User: A tryptophan on a helix, beside a methionine, marks this site on a plasmid stabilization system protein from Gemmata. I have an antibody Fv for it.

Target: MRCTVVWRETALQQLAEIWMGATDRETVNRAVDNVDAELLDDPDQKGEDYFGDRYILNSVIWALYHVVPGDLMVHVLQVGRIGIDRPHERAP

Starting design: VH: DVQLQESGPGLVKPSQSLSLTCSVTGYPFSPVYVESWIRQFPGNKLEWMGYISYSGQAYFNPSLKSRFSITRDTSKNQFFLKLNSVTTEDTATYYCTRLSIFRPEIIFWGQGTSVTVSS VL: DIQLTQTTSSLSASLGDRVTISCRASQDVKNFLNWYQQKPDGTVKLLIYYAKILKSGVPSRFTASGSGRDYSLAISNLEQEDIATYFCQQDLQSPDTFGGGTKLEIK

Reply: All structures and effects here are computed, and none is confirmed by experiment. Antibody residues are labelled heavy or light and numbered sequentially along each chain; all others, like that Trp19 and Met20, are the target's.

User: Heavy Tyr51 rests against both, and light Gln93 hydrogen-bonds to the Thr23 backbone. With each mutated to Glu, does binding match, exceed or fall short of the start?

Reply: It is predicted to fall far short, with no reliable placement. A charge probably suits the greasy Trp19 and Met20 poorly, though either mutation could be responsible.

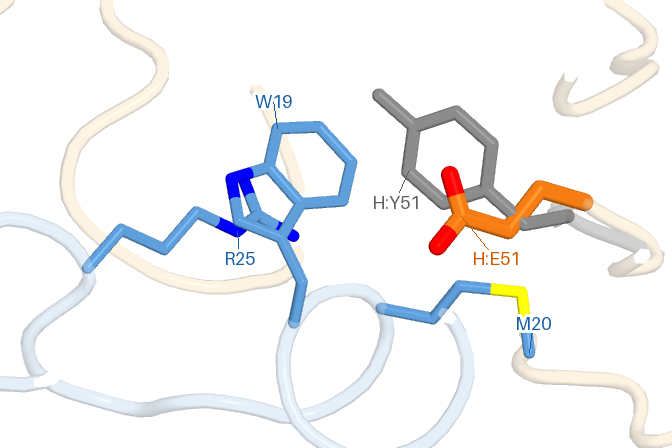
Heavy Tyr51 to Glu overlaid on the starting pose near Trp19 and Met20, with old side chains gray, new ones orange and target residues blue. The close-ups each come from a single predicted structure, whose polar contacts are dashed; only those that persist from model to model count as bonds in the text.

User: Heavy Ser53 bonds to Glu17 and touches Met20; light Phe32 lies against Arg25 and Glu26. What do heavy Ser53 to Arg and light Phe32 to Gln do?

Reply: Predicted binding becomes much weaker, and the arrangement is uncertain. Arginine may be too long for the serine's space.

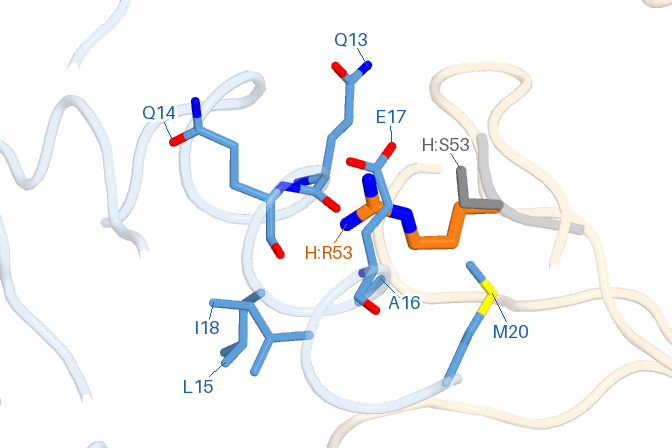
Heavy Ser53 to Arg overlaid near Glu17 and Met20.

User: Heavy Gln57 touches Glu17, and light Lys30 forms salt bridges with Asp24 and Glu26. Do heavy Gln57 to Phe, light Lys30 to Arg and heavy Tyr51 to Arg leave binding unchanged?

Reply: No, it drops sharply in the prediction, leaving no trustworthy structure. Light Arg30 keeps its charge, so I suspect the heavy mutations more.

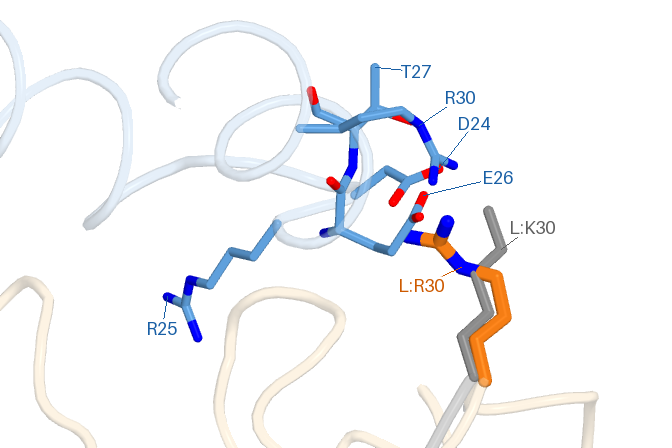
Light Lys30 to Arg overlaid near Asp24 and Glu26.

User: Heavy Tyr54 touches Glu9 and Gln13; heavy Ile101 meets Leu15, Ala16 and Trp19. How do heavy Tyr54 to Ile, Ile101 to Leu and Ser53 to Arg compare with the start?

Reply: They are predicted to fall far short, without a dependable pose. Heavy Arg53 recurs, making it a suspect, but it is never tested alone.

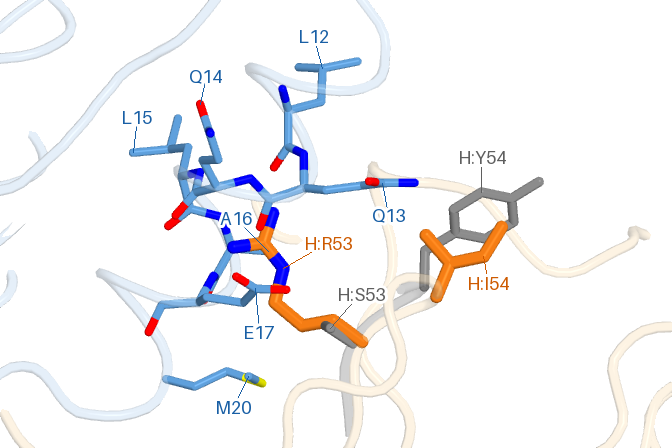
Heavy Ser53 to Arg and Tyr54 to Ile overlaid near Gln13 and Glu17.

User: Light Leu92 touches Asp24 and Glu26, and its backbone bonds to Arg25's. What follows from light Leu92 to Asn with Phe32 to Asn?

Reply: Modelled binding becomes stronger, and this mutant becomes the current lead. Light Asn32 and Tyr50 now hydrogen-bond to Glu26, while light Asn92 adds bonds to the Arg25 and Glu26 backbone. Heavy Phe102 reaches Trp7, though heavy Ser53 loses its Glu17 bond and light Lys30 its Glu26 salt bridge. Small amides plausibly suit this charged patch better than hydrophobic groups, but the pair shares the credit.

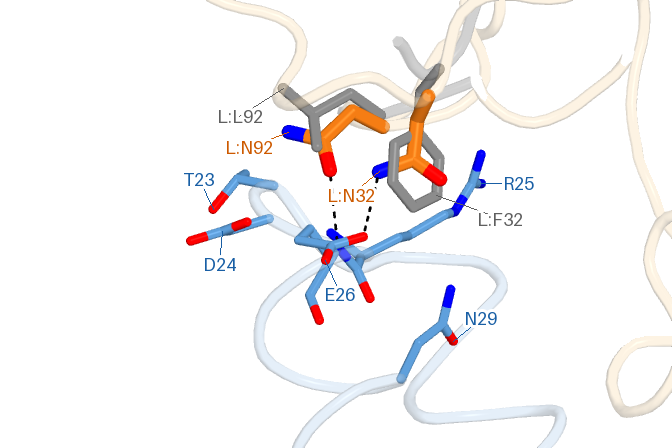
Light Leu92 to Asn and Phe32 to Asn near Asp24, Arg25 and Glu26.

User: Heavy Val34 touches Met20. Is binding unchanged by heavy Val34 to Thr with light Asn92 to Val?

Reply: No, it is predicted to fall steeply, with no credible placement. Valine lacks the amide that bonds to the target backbone, and threonine brings polarity to Met20; either may hurt.

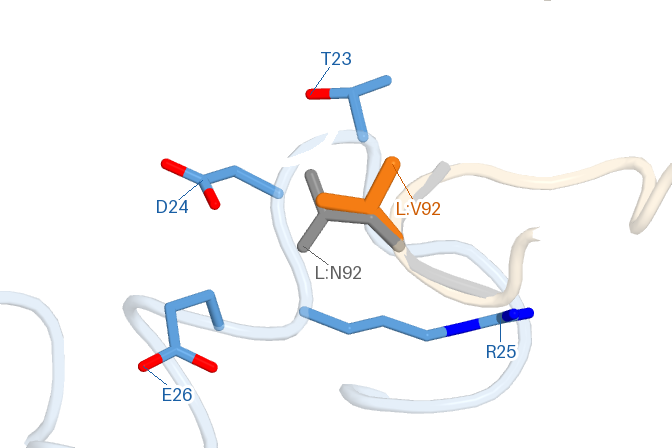
Light Asn92 to Val overlaid near Arg25 and Glu26.

User: Heavy Pro31 touches Glu9 and Leu12; light Ser94 touches Gly21 and bonds to the Met20 and Ala22 backbone. Where do heavy Pro31 to Leu, heavy Tyr51 to Lys and light Ser94 to Gly stand?

Reply: Far below the current lead in predicted binding, with the pose unresolved. A charge again faces Trp19, and glycine may loosen the light loop.

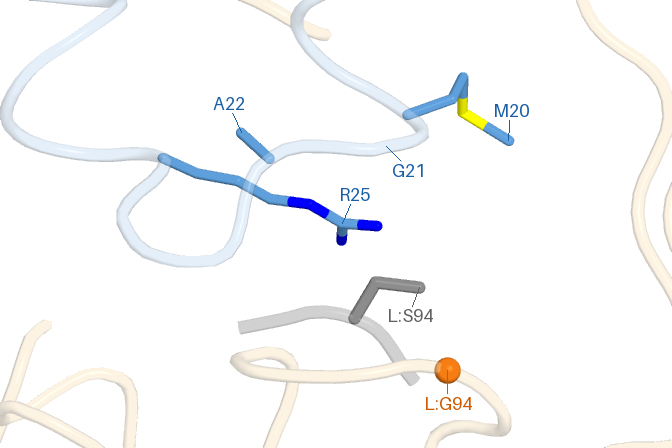
Light Ser94 to Gly near Met20, Gly21 and Ala22.

User: Light Tyr50 bonds to Glu26, and the backbone of light Asp91 to Arg25. What is the effect of light Tyr50 to Arg, light Asp91 to Lys and heavy Tyr51 to Trp?

Reply: Computed binding becomes weaker. Heavy Trp51 still covers Trp19 and Met20, light Arg50 forms a salt bridge with Glu26, and light Lys91 keeps the backbone bond, but heavy Phe102 loses Trp7. Added positive charge near Arg25 may be the cost.

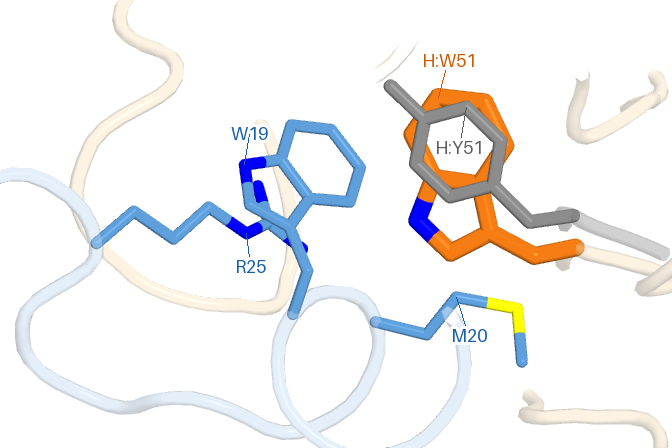
Heavy Tyr51 to Trp near Trp19 and Met20.

User: Heavy Ser55 touches Gln13 and bonds to Glu17; heavy Tyr59 covers Met20 and Gly21. Do heavy Ser55 to Gly, Tyr59 to Ala and Tyr54 to Ile leave binding unchanged?

Reply: Yes, roughly, in the prediction, so the current lead stays. Heavy Ile54 and Gly55 only graze Gln13, heavy Ala59 still meets Met20, and some contact with Trp7, Glu9 and Leu12 disappears. The original side chains appear dispensable.

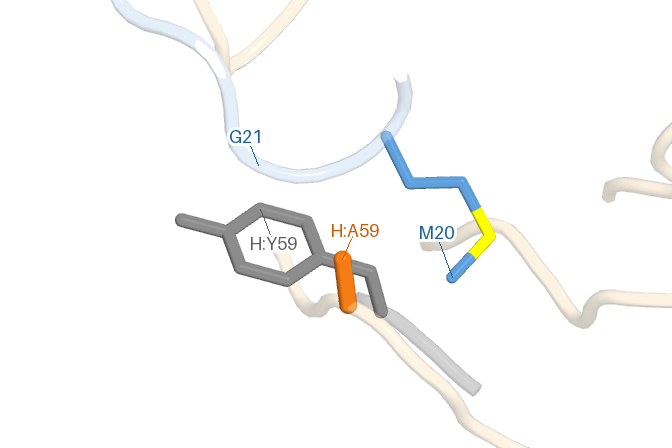
Heavy Tyr59 to Ala near Met20 and Gly21.

User: Returning to the Met20 and Arg25 contacts, how do heavy Val34 to Leu, heavy Ser55 to Gly and light Asn92 to Tyr compare?

Reply: They are predicted to fall short. Heavy Leu34 reaches Trp19, but heavy Leu99 loses it, and heavy Gly55 only brushes Gln13. Light Tyr92 bonds to Asp24 but gives up asparagine's extra bonds to the target backbone, which may explain part of the loss.

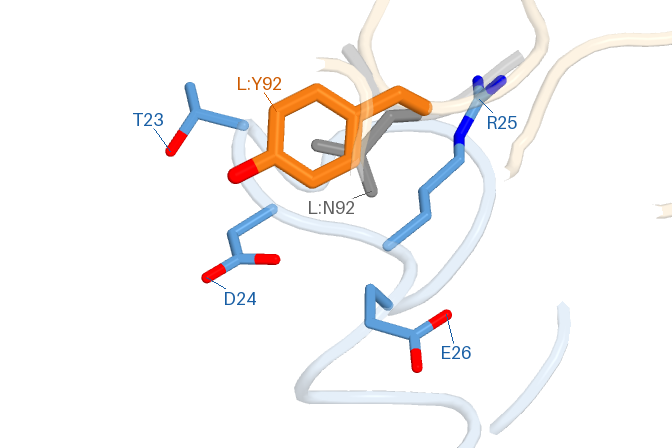
Light Asn92 to Tyr near Asp24, Arg25 and Glu26.

User: Light Asp96 forms a salt bridge with Arg25. What comes of light Asp96 to Leu with Tyr50 to Arg?

Reply: Predicted binding becomes much weaker, with no convincing pose. Light Arg50 allowed a pose earlier, so stripping Arg25 of its charge partner is the likelier cause.

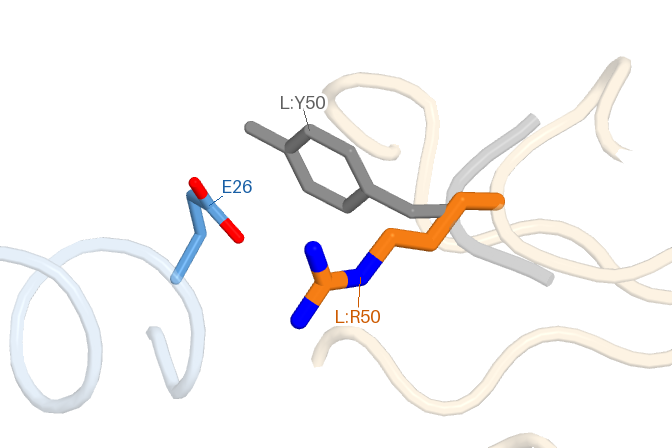
Light Tyr50 to Arg near Glu26.

User: In the current lead, heavy Ile101 touches Ala16 and Trp19. Is binding unchanged by heavy Ile101 to Glu with Tyr51 to Trp?

Reply: No, modelled binding plunges and the placement is unreliable. Heavy Trp51 kept its contacts before, which points toward the carboxylate on this nonpolar surface.

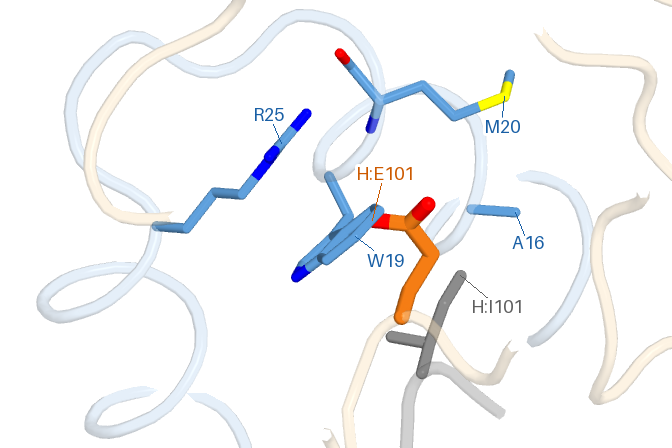
Heavy Ile101 to Glu overlaid near Ala16 and Trp19.

User: At Glu17 and around Gly21, do heavy Gln57 to Asp and light Ser94 to Thr match, exceed or trail the current lead?

Reply: They about match it in the prediction and are not kept. Heavy Asp57 sits near the like-charged Glu17, while light Thr94 holds Gly21 and Ala22 but loses the Met20 bond. The contacts don't explain why this costs so little.

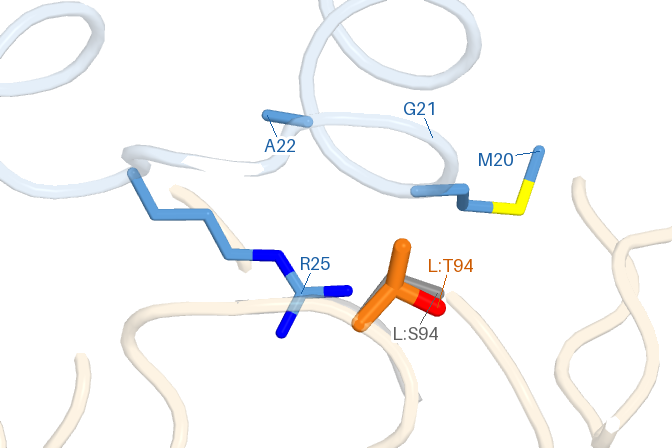
Light Ser94 to Thr near Met20, Gly21 and Ala22.

User: What happens with heavy Tyr51 to Gln and Ile101 to Lys, both at Trp19?

Reply: Predicted binding becomes far weaker, with no settled arrangement. Both put polar groups where nonpolar packing probably matters.

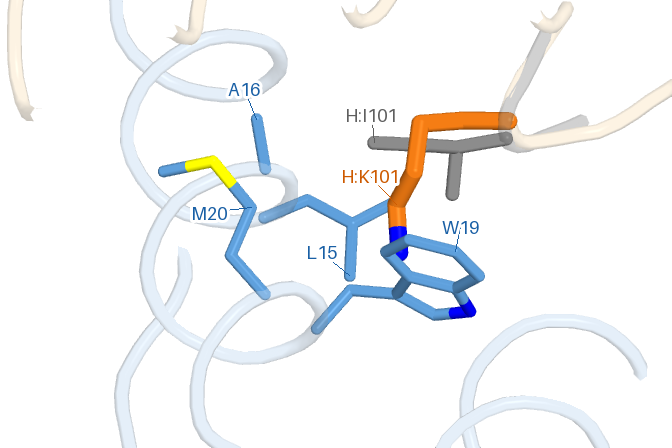
Heavy Ile101 to Lys overlaid near Ala16 and Trp19.

User: Do heavy Val34 to Gln and Tyr51 to Met, both at Met20, leave binding unchanged?

Reply: No, computed binding falls heavily, and the pose is doubtful. Glutamine adds length and polarity, while methionine may be a poor substitute for a flat ring.

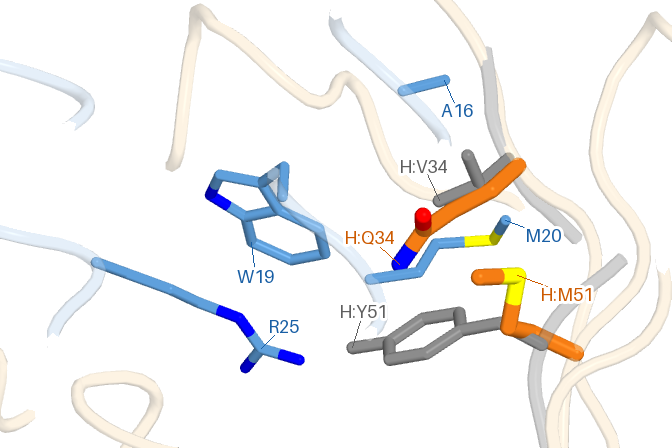
Heavy Val34 to Gln and Tyr51 to Met overlaid near Trp19 and Met20.

User: Along Glu17 and Met20, how do heavy Val34 to Ile, Ser55 to Val and Tyr59 to Lys compare?

Reply: They are predicted to fall far short, with no usable pose. Crowding or charge beside Met20 is possible, but the mutations cannot be separated.

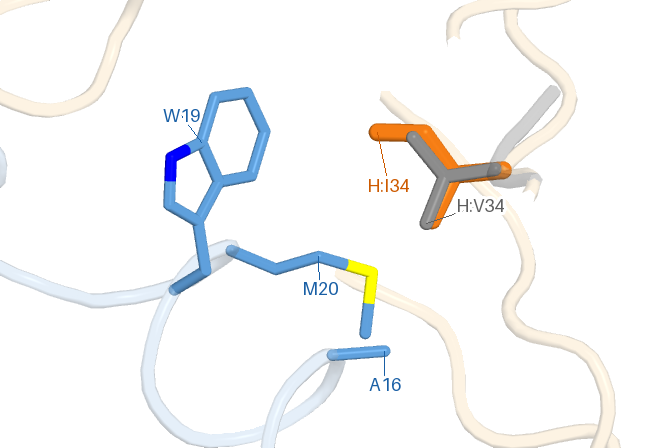
Heavy Val34 to Ile overlaid near Trp19 and Met20.

User: Toward Glu9 and Gln13, what do heavy Pro31 to Leu and Ser55 to Thr do?

Reply: Modelled binding becomes weaker. Heavy Leu31 trades Leu12 for Gln13, and heavy Thr55 bonds to Gln13 instead of Glu17. Heavy Tyr54 loses Glu9 and Gln13, and heavy Phe102 loses Trp7, suggesting the loops sit less snugly.

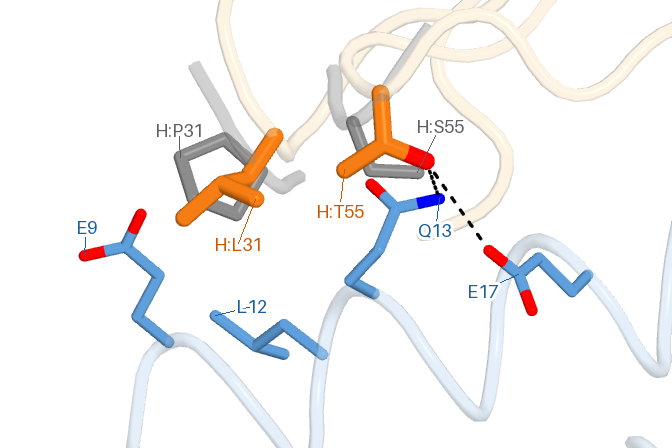
Heavy Ser55 to Thr and Pro31 to Leu near Leu12, Gln13 and Glu17.

User: At Glu17, Trp19 and Gly21, do heavy Gln57 to Val, heavy Ile101 to Leu and light Ser94 to Thr leave binding unchanged?

Reply: No, predicted binding goes up, making this the current lead. Heavy Val57 touches Met20 as well as Glu17, heavy Leu101 keeps Ala16 and Trp19, and light Thr94 holds Gly21 and Ala22 without the Met20 bond. Extra nonpolar cover on Met20 may help, though no mutation is isolated.

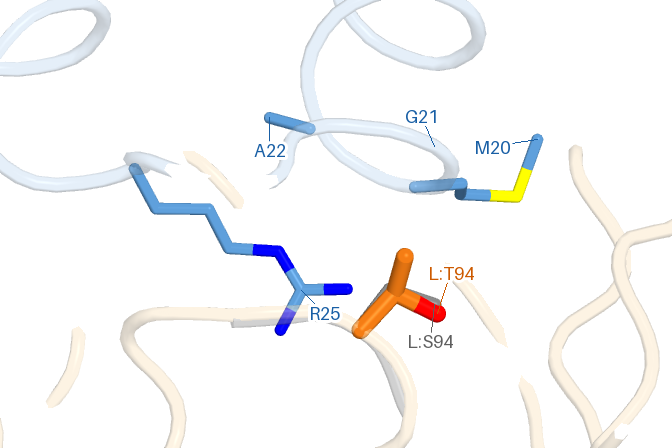
Light Ser94 to Thr near Met20, Gly21 and Ala22.

User: Which design is best overall?

Reply: That one, carrying heavy Val57 and Leu101 with light Asn32, Asn92 and Thr94. It is predicted to bind better than the start, with moderate confidence in the modelled interface.

Final design: VH: DVQLQESGPGLVKPSQSLSLTCSVTGYPFSPVYVESWIRQFPGNKLEWMGYISYSGVAYFNPSLKSRFSITRDTSKNQFFLKLNSVTTEDTATYYCTRLSLFRPEIIFWGQGTSVTVSS VL: DIQLTQTTSSLSASLGDRVTISCRASQDVKNNLNWYQQKPDGTVKLLIYYAKILKSGVPSRFTASGSGRDYSLAISNLEQEDIATYFCQQDNQTPDTFGGGTKLEIK

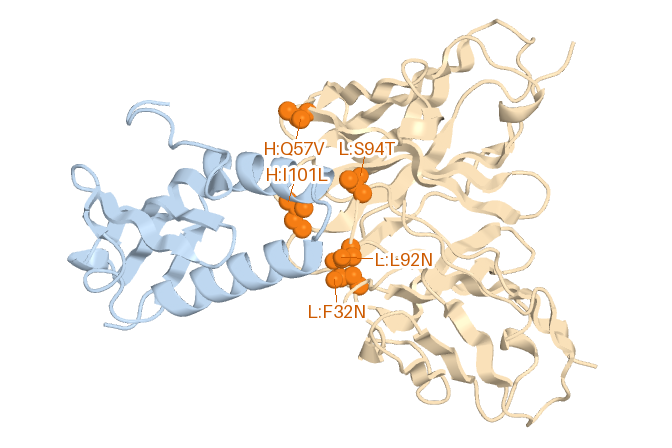
The whole final complex, target pale blue and binder pale orange, with side chains that differ from the start as orange spheres.

User: What does this target want from a binder?

Reply: The predictions favor nonpolar cover for Ala16, Trp19 and Met20: an aromatic ring at heavy Tyr51 and aliphatic side chains at heavy Val34, Val57, Leu99 and Leu101. Heavy Phe102 extends that cover to Trp7, Leu12 and Leu15, while heavy Tyr54, Ser55 and Tyr59 tolerate some trimming.

Around Asp24, Arg25 and Glu26 they favor polar partners: small amides at light Asn32 and Asn92, a hydrogen bond from light Tyr50, and opposite charges at light Lys30 and Asp96.

They disfavor charged or amide side chains at heavy 51, charges at heavy 101, arginine at heavy 53, and replacing heavy Val34 or light Asn92 or Asp96. Because the mutations always come in groups, each preference remains an inference.